# Reading an antibody interface on a bacterial pleckstrin homology domain

The target is a bacterial pleckstrin homology domain-containing protein from Bacillota, possibly just one domain of it. Its binding site spans several strands, neighbouring loops and a helix near the end of the chain.

Target sequence: MGRKVLFTEEALILKLTGALSLFALKKEIRIPYKAIEDAFVGYFKAPMWMLKMPGTAIPLLNIYEGTFRYRKEWYFLSYEHKVPLVNLELDGSQKYKHIIFEMQNPQEILDELSKRL

Starting antibody Fv: VH: DVQLQESGPSLVKPSQTLSLTCSVTGDSKGSSRISWIRKFPGNRLEYMGFVTYDGFQQYNPSLKSRISITRDTSKNQYYLDLNSVTTEDTATYYCANSPFDYWGQGTLVTVSA VL: DIVLTQSPATLSVTPGNSVSLSCRASQSVSRSLHWYQQKSHESPRLLIKYASKLQSGIPSRFSGSGSGTDFTLSINSVETEDFGMYFCQQKIQEPTTFGGGTKLEIK

The predicted pose of the binder on its target:
């Protein structure tokens, strides 16, 4: 149960399954390759004043799942550990400006994504 | 088009804090991520870190104990502070956007007694 | 950190001839390898993203190739305005790193 990434011809699909989809109130996010301005593996620390709209955040446990609003930008966060995350910065054509999620193999995700960028 | 310009002192004494400002104009949807990069004598480039207008900060581990990158979004300005400088910090300092398609002109900072 | 090794360090060429510049990564960066030009007294300018994507405003005589660890920047029919420093950059893994540069100079 967890996160799954699918690479289609035009978009990356992030699918959430099991409890994660419940905590995020979302089953999947479609991210067109053309909308991706930057993609990298790196650490992320959620800002203190981030608003849940809707989502699950347990900051003491570093658990963030779902849709968040900060400084007039939409974030999709899906992570629960302090590890390097997949970071996607989008161009403003999509609801989310930032999509940040945990995977067991984040470098492999970036390797595959870079072929399509 | 986005335009970036670095400003600050050109001479800093050892053990002091080097402080630079990056002014960004030509706003590209308020999505600018500003990185600092320096070029040493001998043409070696070193990535120092970034801050987003959202407040995300990530620093090169080699500098993490000495560096702070901050911003004032009302002025569209981004700041670099590098503490406890030595002569080895003499370099030309650049700010750049993500994805590094716009760079400032660079400012030479010399660290000398 | 991922180390990028550029070769040669200096490349002398007569205008009109073609050249190839090499960048080799210490581990795979897939296609996340980007090329910059820096002329004397100027800022770096992005030429190519993701190994082979030529940026807007960059002359078509520039091209890039490679994947994984070995990458090449090619300049067909070098012009006098092409002389300067060339850097490669990886952005697949933080911290992003740059190569040591290749100086392209007139022969």
């Amino acid at each position: 149960m967890g996160r799954k990434v699918l690479f289609t011809e035009e978009a990356l699909i992030l699918k959430l399954t099991g409890a994660l989809s419940l905590f995020a109130l979302k089953k999947e996010i479609r991210i067109p390759y053309k909308a991706i301005e930057d993609a990298f593996v790196g650490y992320f620390k959620a800002p203190m004043w981030m608003l849940k709209m809707p989502g699950t955040a347990i900051p003491l446990l570093n658990i963030y799942e779902g849709t968040f609003r900060y400084r007039k930008e939409w974030y999709f966060l899906s992570y629960e550990h302090k590890v390097p995350l997949v970071n996607l910065e989008l161009d403003g054509s999509q609801k989310y400006k930032h999509i940040i999620f945990e995977m067991q193999n984040p470098q492999e995700i970036l390797d595959e994504l870079s072929k399509r960028l | 088009d986005v335009q970036l310009q670095e400003s600050g002192p050109s001479l800093v004494k050892p053990s002091q804090t080097l402080s630079l400002t990056c002014s960004v104009t030509g706003d590209s949807k308020g999505s600018s991520r500003i990185s600092w990069i320096r070029k040493f004598p001998g043409n070696r480039l070193e990535y120092m870190g970034f801050v987003t207008y959202d407040g995300f900060q990530q620093y090169n581990p080699s500098l993490k104990s000495r560096i702070s990158i901050t911003r004032d979004t009302s002025k569209n300005q981004y700041y670099l502070d590098l503490n406890s400088v030595t002569t080895e910090d003499t370099a030309t300092y650049y700010c750049a956007n993500s994805p590094f398609d716009y760079w400032g002109q660079g400012t030479l900072v010399t660290v000398s007694a | 950190d991922i180390v990028l090794t550029q070769s040669p360090a200096t490349l002398s060429v007569t205008p009109g001839n073609s050249v190839s510049l090499s960048c080799r990564a210490s581990q795979s960066v897939s296609r996340s390898l980007h090329w910059y030009q820096q002329k004397s007294h100027e800022s770096p300018r992005l030429l190519i993203k993701y190994a082979s994507k030529l940026q807007s405003g960059i002359p078509s005589r520039f091209s890039g190739s490679g994947s994984g660890t070995d990458f090449t920047l090619s300049i067909n029919s070098v012009e006098t305005e092409d002389f300067g420093m060339y850097f490669c950059q990886q952005k697949i893994q933080e911290p992003t790193t740059f190569g040591g540069g290749t100086k392209l100079e007139i022969k």

Numbering runs sequentially along each chain, without a standard antibody scheme. Every structure and every verdict on binding here is computed, not measured.

The target's strands present acidic Glu37, Asp38, Glu73 and Glu89 alongside aromatic Phe40, Tyr70 and Tyr75, while its helix includes Gln107, Asp111 and Ser114. Each round alters the working design, the best one so far, and is compared with it.

## The strands and the helix

Round 1. Does heavy-chain p.Arg33Ile + light-chain p.Ser30Val + light-chain p.Arg31Ile raise predicted binding?

Result: It doesn't; it lowers it. Heavy-chain Arg33 forms salt bridges with target Asp38 and Glu89, while light-chain Ser30 and Arg31 hydrogen bond to the helix. The variant has no reliable placement. Losing polar side chains is a plausible cause, but no single change can be blamed.

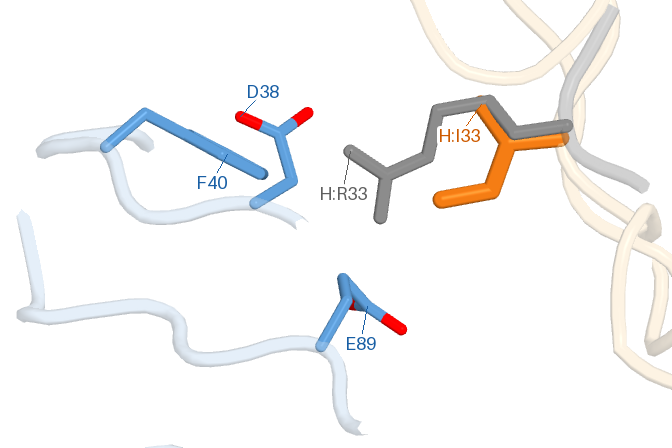
Heavy-chain p.Arg33Ile, laid onto the earlier pose near target Asp38, Phe40 and Glu89, with the old side chain gray, the new one orange and target residues blue. Throughout, dashed lines are the polar contacts of just the one model drawn; the text follows the consensus of the predictions, so the two can differ.

Round 2. Is heavy-chain p.Ser32Asn + heavy-chain p.Phe56Ile + light-chain p.Arg31Tyr a stronger or weaker predicted binder than the working design?

Result: Stronger, and all three changes carry forward. In CDR-H2, Ile56 keeps phenylalanine's contacts with target Phe44, Pro47 and Tyr75 and adds Tyr70, so a compact branched chain may suit this aromatic patch. Light-chain Tyr31 preserves arginine's contacts with target Ser114 and Lys115, and heavy-chain 32 makes no lasting contact either way. The credit belongs to the set.

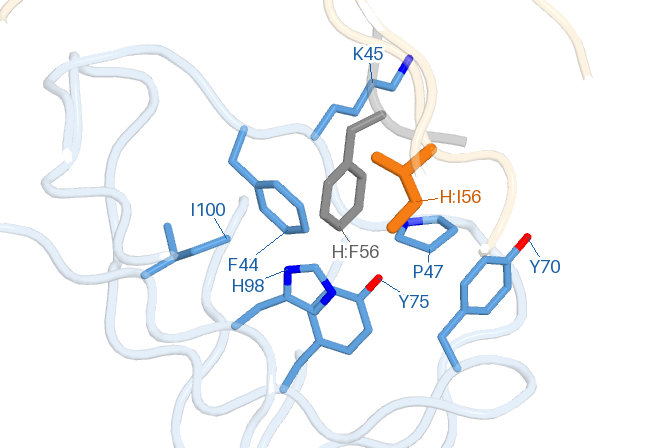
Heavy-chain p.Phe56Ile among target Phe44, Pro47, Tyr70 and Tyr75.

Round 3. Would passing over light-chain p.Ser30Gln mean missing a better predicted binder?

Result: No, predicted binding falls sharply. Ser30, in CDR-L1, hydrogen bonds to target Ser114 and the backbone of Asp111. With glutamine, the complex cannot be modelled with confidence. The longer side chain probably lacks room so close to the helix.

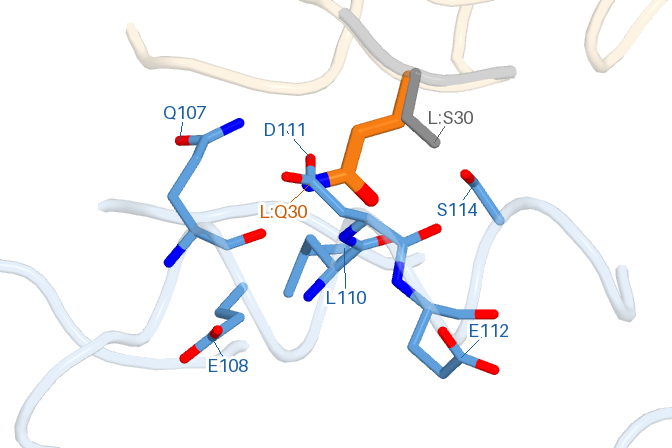
Light-chain p.Ser30Gln, laid onto the earlier pose near target Asp111 and Ser114.

Round 4. If light-chain p.Tyr50Leu were adopted, would it be worth keeping for predicted binding?

Result: No, predicted binding declines steeply. Tyr50, in CDR-L2, rests against target Leu117 just beyond the helix, and the leucine variant finds no dependable pose. The broad ring may matter, though this contact alone hardly explains so large a loss.

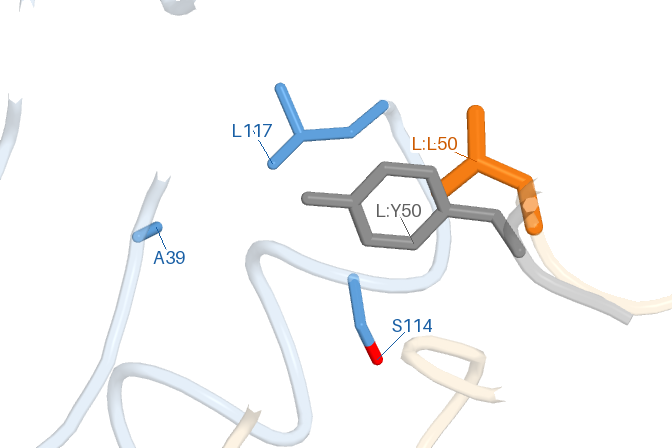
Light-chain p.Tyr50Leu, laid onto the earlier pose near target Ser114 and Leu117.

Round 5. Is heavy-chain p.Ile56Phe + light-chain p.Ser32Asn predicted to bind worse than the working design?

Result: Yes, worse. Heavy-chain Ile56 fits the aromatic patch and light-chain Ser32 grazes target Ser114, but the variant's placement is uncertain. The starting design accommodates Phe56, so crowding by Asn32 is a possibility; the pair cannot be separated.

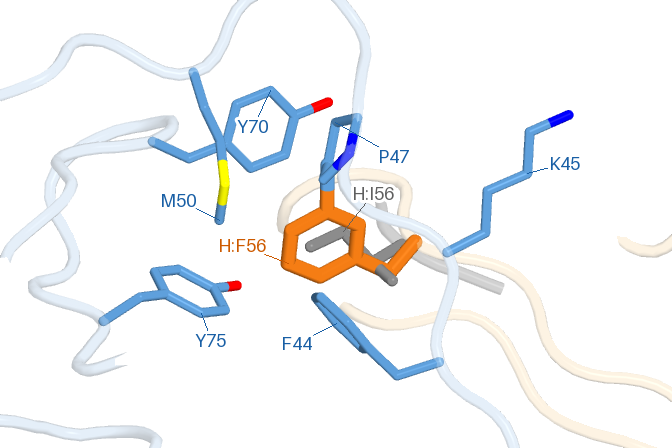
Heavy-chain p.Ile56Phe near target Phe44, Pro47, Tyr70 and Tyr75.

## Around CDR-L3 and CDR-H2

Round 6. What is the predicted verdict on light-chain p.Ile92Thr?

Result: Beneficial, and it joins the working design. Both residues make a backbone-to-backbone hydrogen bond with target Val41. Threonine trades isoleucine's contact with target Leu110 for a hydrogen bond to Gln107, suggesting that a polar link is worth more here than hydrophobic packing.

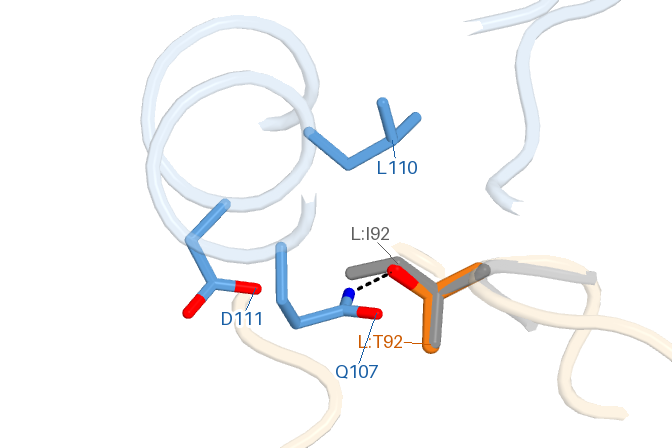
Light-chain p.Ile92Thr beside target Gln107, Leu110 and Asp111.

Round 7. Does heavy-chain p.Asp54Ser raise predicted binding?

Result: It does, and it is kept. Asp54 puts a negative charge beside target Glu73. Serine hydrogen bonds to that glutamate and keeps the bond to Tyr75, although a backbone bond to target Arg71 goes. Heavy-chain Arg33, Phe50 and Thr52 also gain packing against target Asp38, Phe40 and His98, respectively. Replacing repulsion with a hydrogen bond probably lets the loop settle.

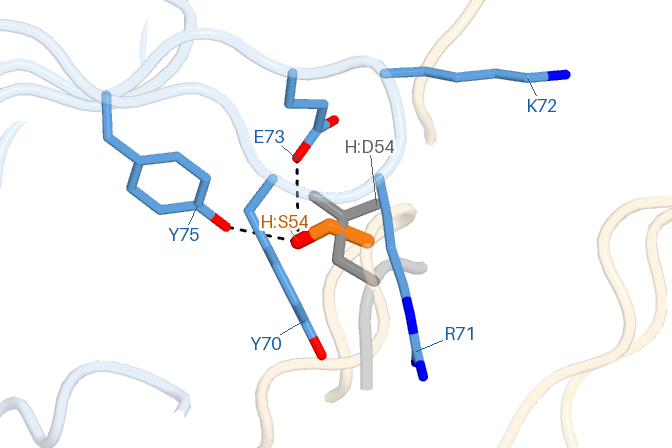
Heavy-chain p.Asp54Ser beside target Tyr70, Arg71, Glu73 and Tyr75.

Round 8. Is light-chain p.Thr92Leu a stronger or weaker predicted binder than the working design?

Result: Weaker. Leucine retains the backbone bond to target Val41 and touches Leu110, much as isoleucine does, but cannot hydrogen bond to Gln107. This supports the value of threonine's hydroxyl.

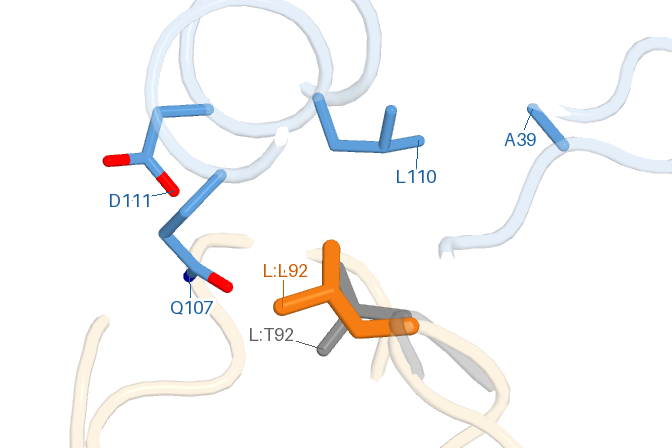
Light-chain p.Thr92Leu beside target Gln107 and Leu110.

Round 9. Would dropping heavy-chain p.Arg33Tyr + heavy-chain p.Phe50Trp mean missing a better predicted binder?

Result: No, predicted binding declines. Tyr33 offers a hydrogen bond to target Asp38 in place of arginine's salt bridges to Asp38 and Glu89. Trp50, despite its size, only brushes target Phe40, against which phenylalanine packs. Heavy-chain Asn32 gains contacts, including a bond to target Lys97, while Ser31 loses its bond to Glu73. Either change could be responsible.

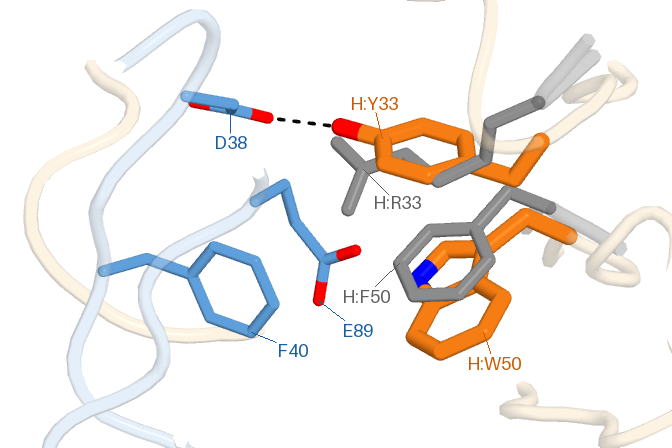
Heavy-chain p.Arg33Tyr + p.Phe50Trp near target Asp38, Phe40 and Glu89.

Round 10. If heavy-chain p.Ser54Thr were adopted, would it be worth keeping for predicted binding?

Result: No, predicted binding drops. Threonine still bonds to target Tyr75 and restores the backbone bond to Arg71, but loses the hydrogen bond to Glu73. Heavy-chain Arg33, Thr52 and Tyr53 also shed packing contacts. The extra methyl group may push the loop out of its favored position.

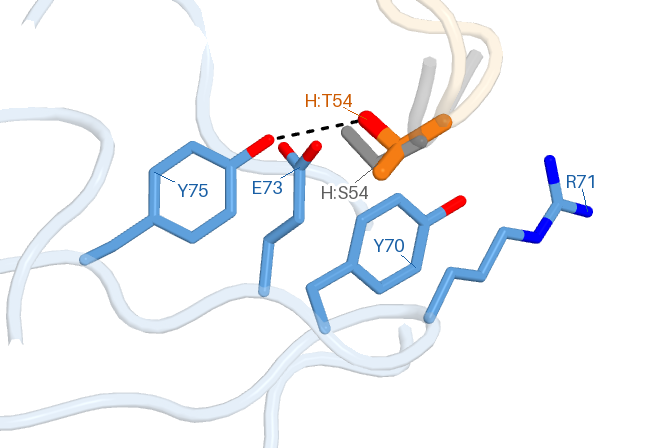
Heavy-chain p.Ser54Thr beside target Tyr70, Arg71, Glu73 and Tyr75.

Round 11. Is light-chain p.Thr92Glu predicted to bind worse than the working design?

Result: Yes, worse. Glutamate keeps the backbone bond to target Val41 and reaches Leu110, but brings its charge near acidic Asp111. Both light-chain 92 and neighbouring Gln93 lose their bonds to target Gln107. Polarity alone seems insufficient; length and charge appear to matter too.

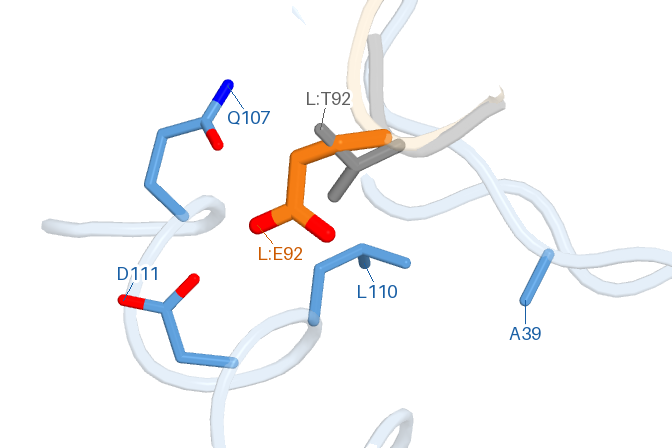
Light-chain p.Thr92Glu beside target Gln107, Leu110 and Asp111.

## The acidic and aromatic face

Round 12. What is the predicted verdict on heavy-chain p.Arg33His + heavy-chain p.Pro99Tyr + light-chain p.Gln93Ala?

Result: Strongly detrimental. His33 touches target Glu89 without arginine's salt bridges, and Ala93 gives up glutamine's bond to Gln107. In CDR-H3, Tyr99 lies against target Glu37 and Asp38, whereas proline only skims Glu37. The bonds from heavy-chain Ser54 to Glu73 and light-chain Thr92 to Val41 also vanish. The added packing apparently cannot offset these combined losses.

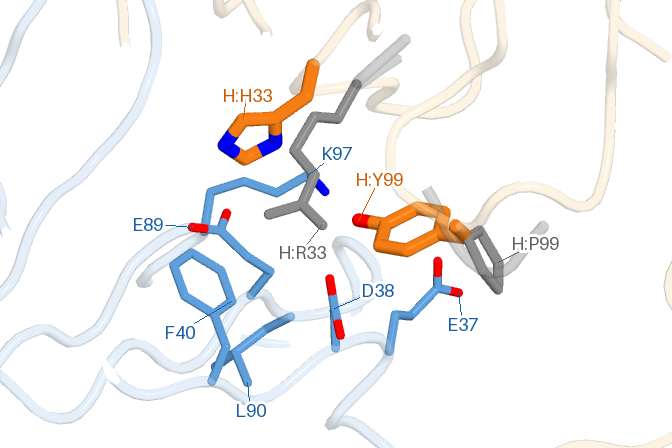
Heavy-chain p.Arg33His + p.Pro99Tyr near target Glu37, Asp38 and Glu89.

Round 13. Does heavy-chain p.Arg33Tyr + heavy-chain p.Tyr53Ser + heavy-chain p.Ile56Thr raise predicted binding?

Result: It doesn't; it lowers it greatly. Tyr33 again replaces the salt bridges with a hydrogen bond to target Asp38. Ser53 loses tyrosine's packing on target Lys72 and Glu73, and Thr56 retains only Phe44 from the aromatic patch. The antibody shifts, and heavy-chain Ser54 loses its bonds to Glu73 and Tyr75. Weakening several anchors together may explain the movement.

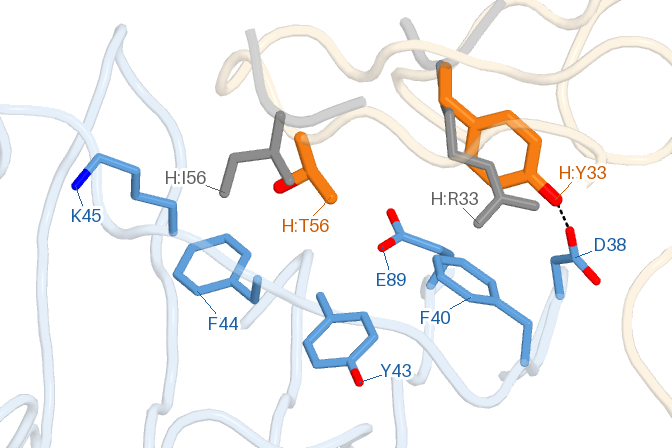
Heavy-chain p.Ile56Thr + p.Arg33Tyr near target Asp38, Phe40, Phe44 and Glu89, with the old binder laid onto the new pose.

Round 14. Is heavy-chain p.Ser54Ala + light-chain p.Lys91Tyr a stronger or weaker predicted binder than the working design?

Result: Much weaker. Without a hydroxyl, Ala54 loses the bonds to target Glu73 and Tyr75 and merely touches Tyr70. Tyr91 presses against target Asp38 and Phe40, which lysine only grazes, but removes a positive charge near that aspartate. Heavy-chain Phe50, Thr52 and Tyr53 lose packing too. Both changes may contribute.

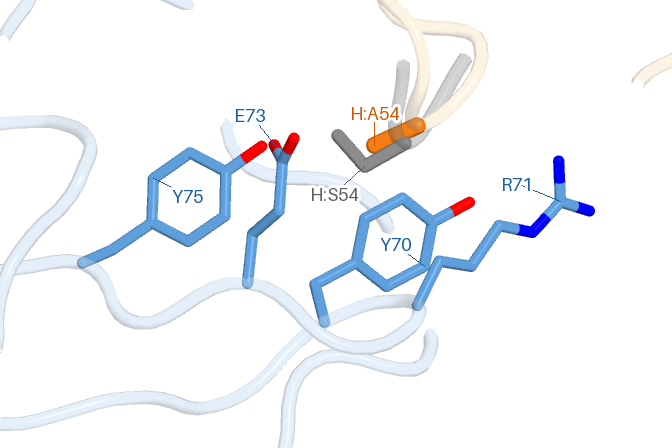
Heavy-chain p.Ser54Ala beside target Tyr70, Glu73 and Tyr75.

## The edges of the site

Round 15. Would passing over heavy-chain p.Pro99Lys + light-chain p.Glu94Met mean missing a better predicted binder?

Result: Yes, predicted binding improves, and both changes carry forward. Lys99 makes fuller contact with target Glu37 than proline does, and heavy-chain Ser98 gains a hydrogen bond there. Met94 keeps the Phe40 contact and the backbone bond to Val41, while losing glutamate's contacts with Gly42 and Tyr43. Positive charge beside an acid and a nonpolar chain beside a ring are both plausible advantages, but neither is isolated.

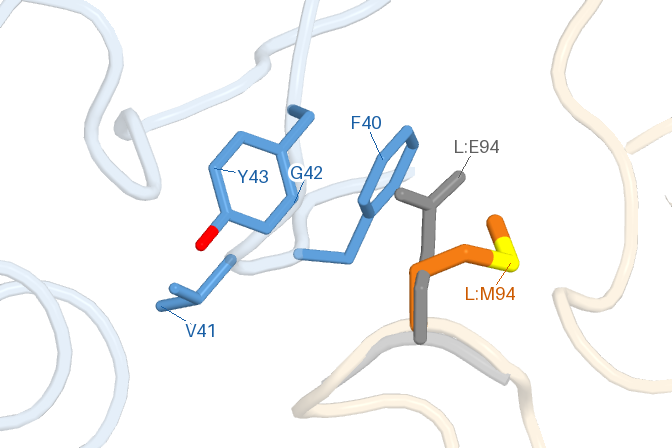
Light-chain p.Glu94Met beside target Phe40, Val41, Gly42 and Tyr43.

Round 16. If light-chain p.Lys53Ser were adopted, would it be worth keeping for predicted binding?

Result: Not especially; predicted binding barely changes, so lysine stays. Lys53 touches target Leu117 and hydrogen bonds to its backbone, whereas serine makes no lasting contact. This bond at the rim seems to contribute little.

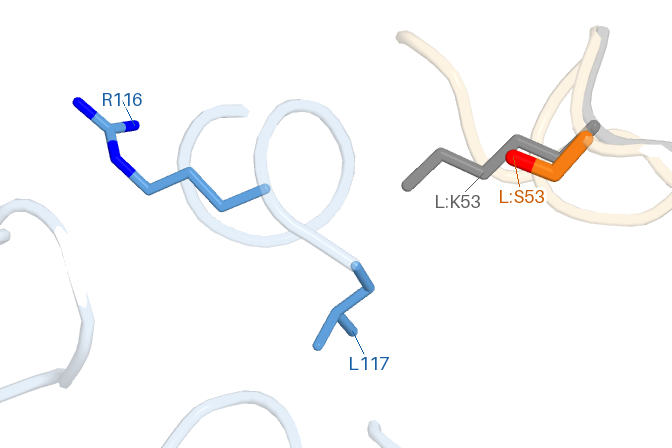
Light-chain p.Lys53Ser near target Arg116 and Leu117.

Round 17. Is light-chain p.Tyr50Asn + light-chain p.Gln93Asp predicted to bind worse than the working design?

Result: Yes, worse. Asn50 still reaches target Leu117 but loses tyrosine's contact with Ser114. Position 93 is by now only loosely in touch with target Val41 and Gln107, with either residue. Loss of the ring would fit round 4, though the new aspartate may share the blame.

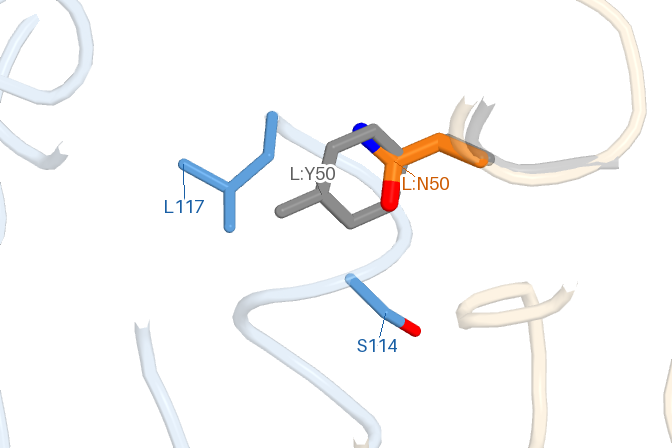
Light-chain p.Tyr50Asn near target Ser114 and Leu117.

## What this target wants

The best design overall comes from round 15. It carries heavy-chain p.Ser32Asn + p.Asp54Ser + p.Phe56Ile + p.Pro99Lys and light-chain p.Arg31Tyr + p.Ile92Thr + p.Glu94Met. It is predicted to bind far better than the start, with a confidently modelled interface.

Its sequence: VH: DVQLQESGPSLVKPSQTLSLTCSVTGDSKGSNRISWIRKFPGNRLEYMGFVTYSGIQQYNPSLKSRISITRDTSKNQYYLDLNSVTTEDTATYYCANSKFDYWGQGTLVTVSA VL: DIVLTQSPATLSVTPGNSVSLSCRASQSVSYSLHWYQQKSHESPRLLIKYASKLQSGIPSRFSGSGSGTDFTLSINSVETEDFGMYFCQQKTQMPTTFGGGTKLEIK

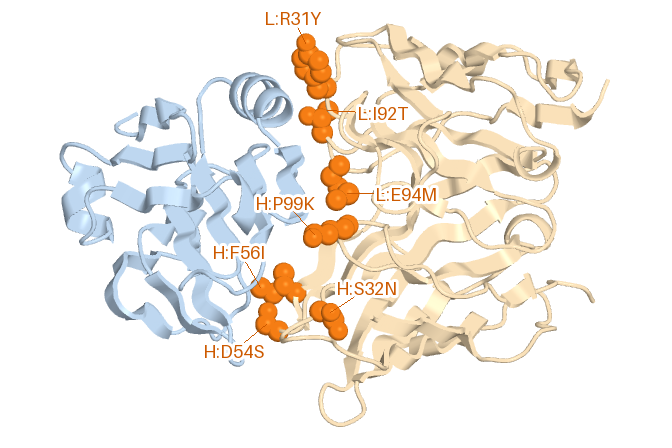
The whole final complex, with the target pale blue, the binder pale orange and side chains that differ from the start as orange spheres.

The clearest predicted preferences are for small hydroxyl side chains: heavy-chain Ser54 against target Glu73 and Tyr75, light-chain Thr92 against Gln107, and light-chain Ser30 against Asp111 and Ser114. They also favor the ring of light-chain Tyr50 beside target Leu117, while light-chain Lys53 appears dispensable.

On evidence from combined changes, the predictions favor positive charge facing the acidic strands: heavy-chain Arg33 for Asp38 and Glu89, light-chain Lys91 for Asp38, and heavy-chain Lys99 near Glu37. With the same caution, they favor nonpolar side chains against the aromatic face: heavy-chain Ile56 for Phe44, Pro47, Tyr70 and Tyr75, and heavy-chain Phe50 and light-chain Met94 for Phe40.

The predictions argue against placing acids beside target Glu73 or Asp111, enlarging those small hydroxyl residues, or exchanging their hydrogen bonds for hydrophobic packing.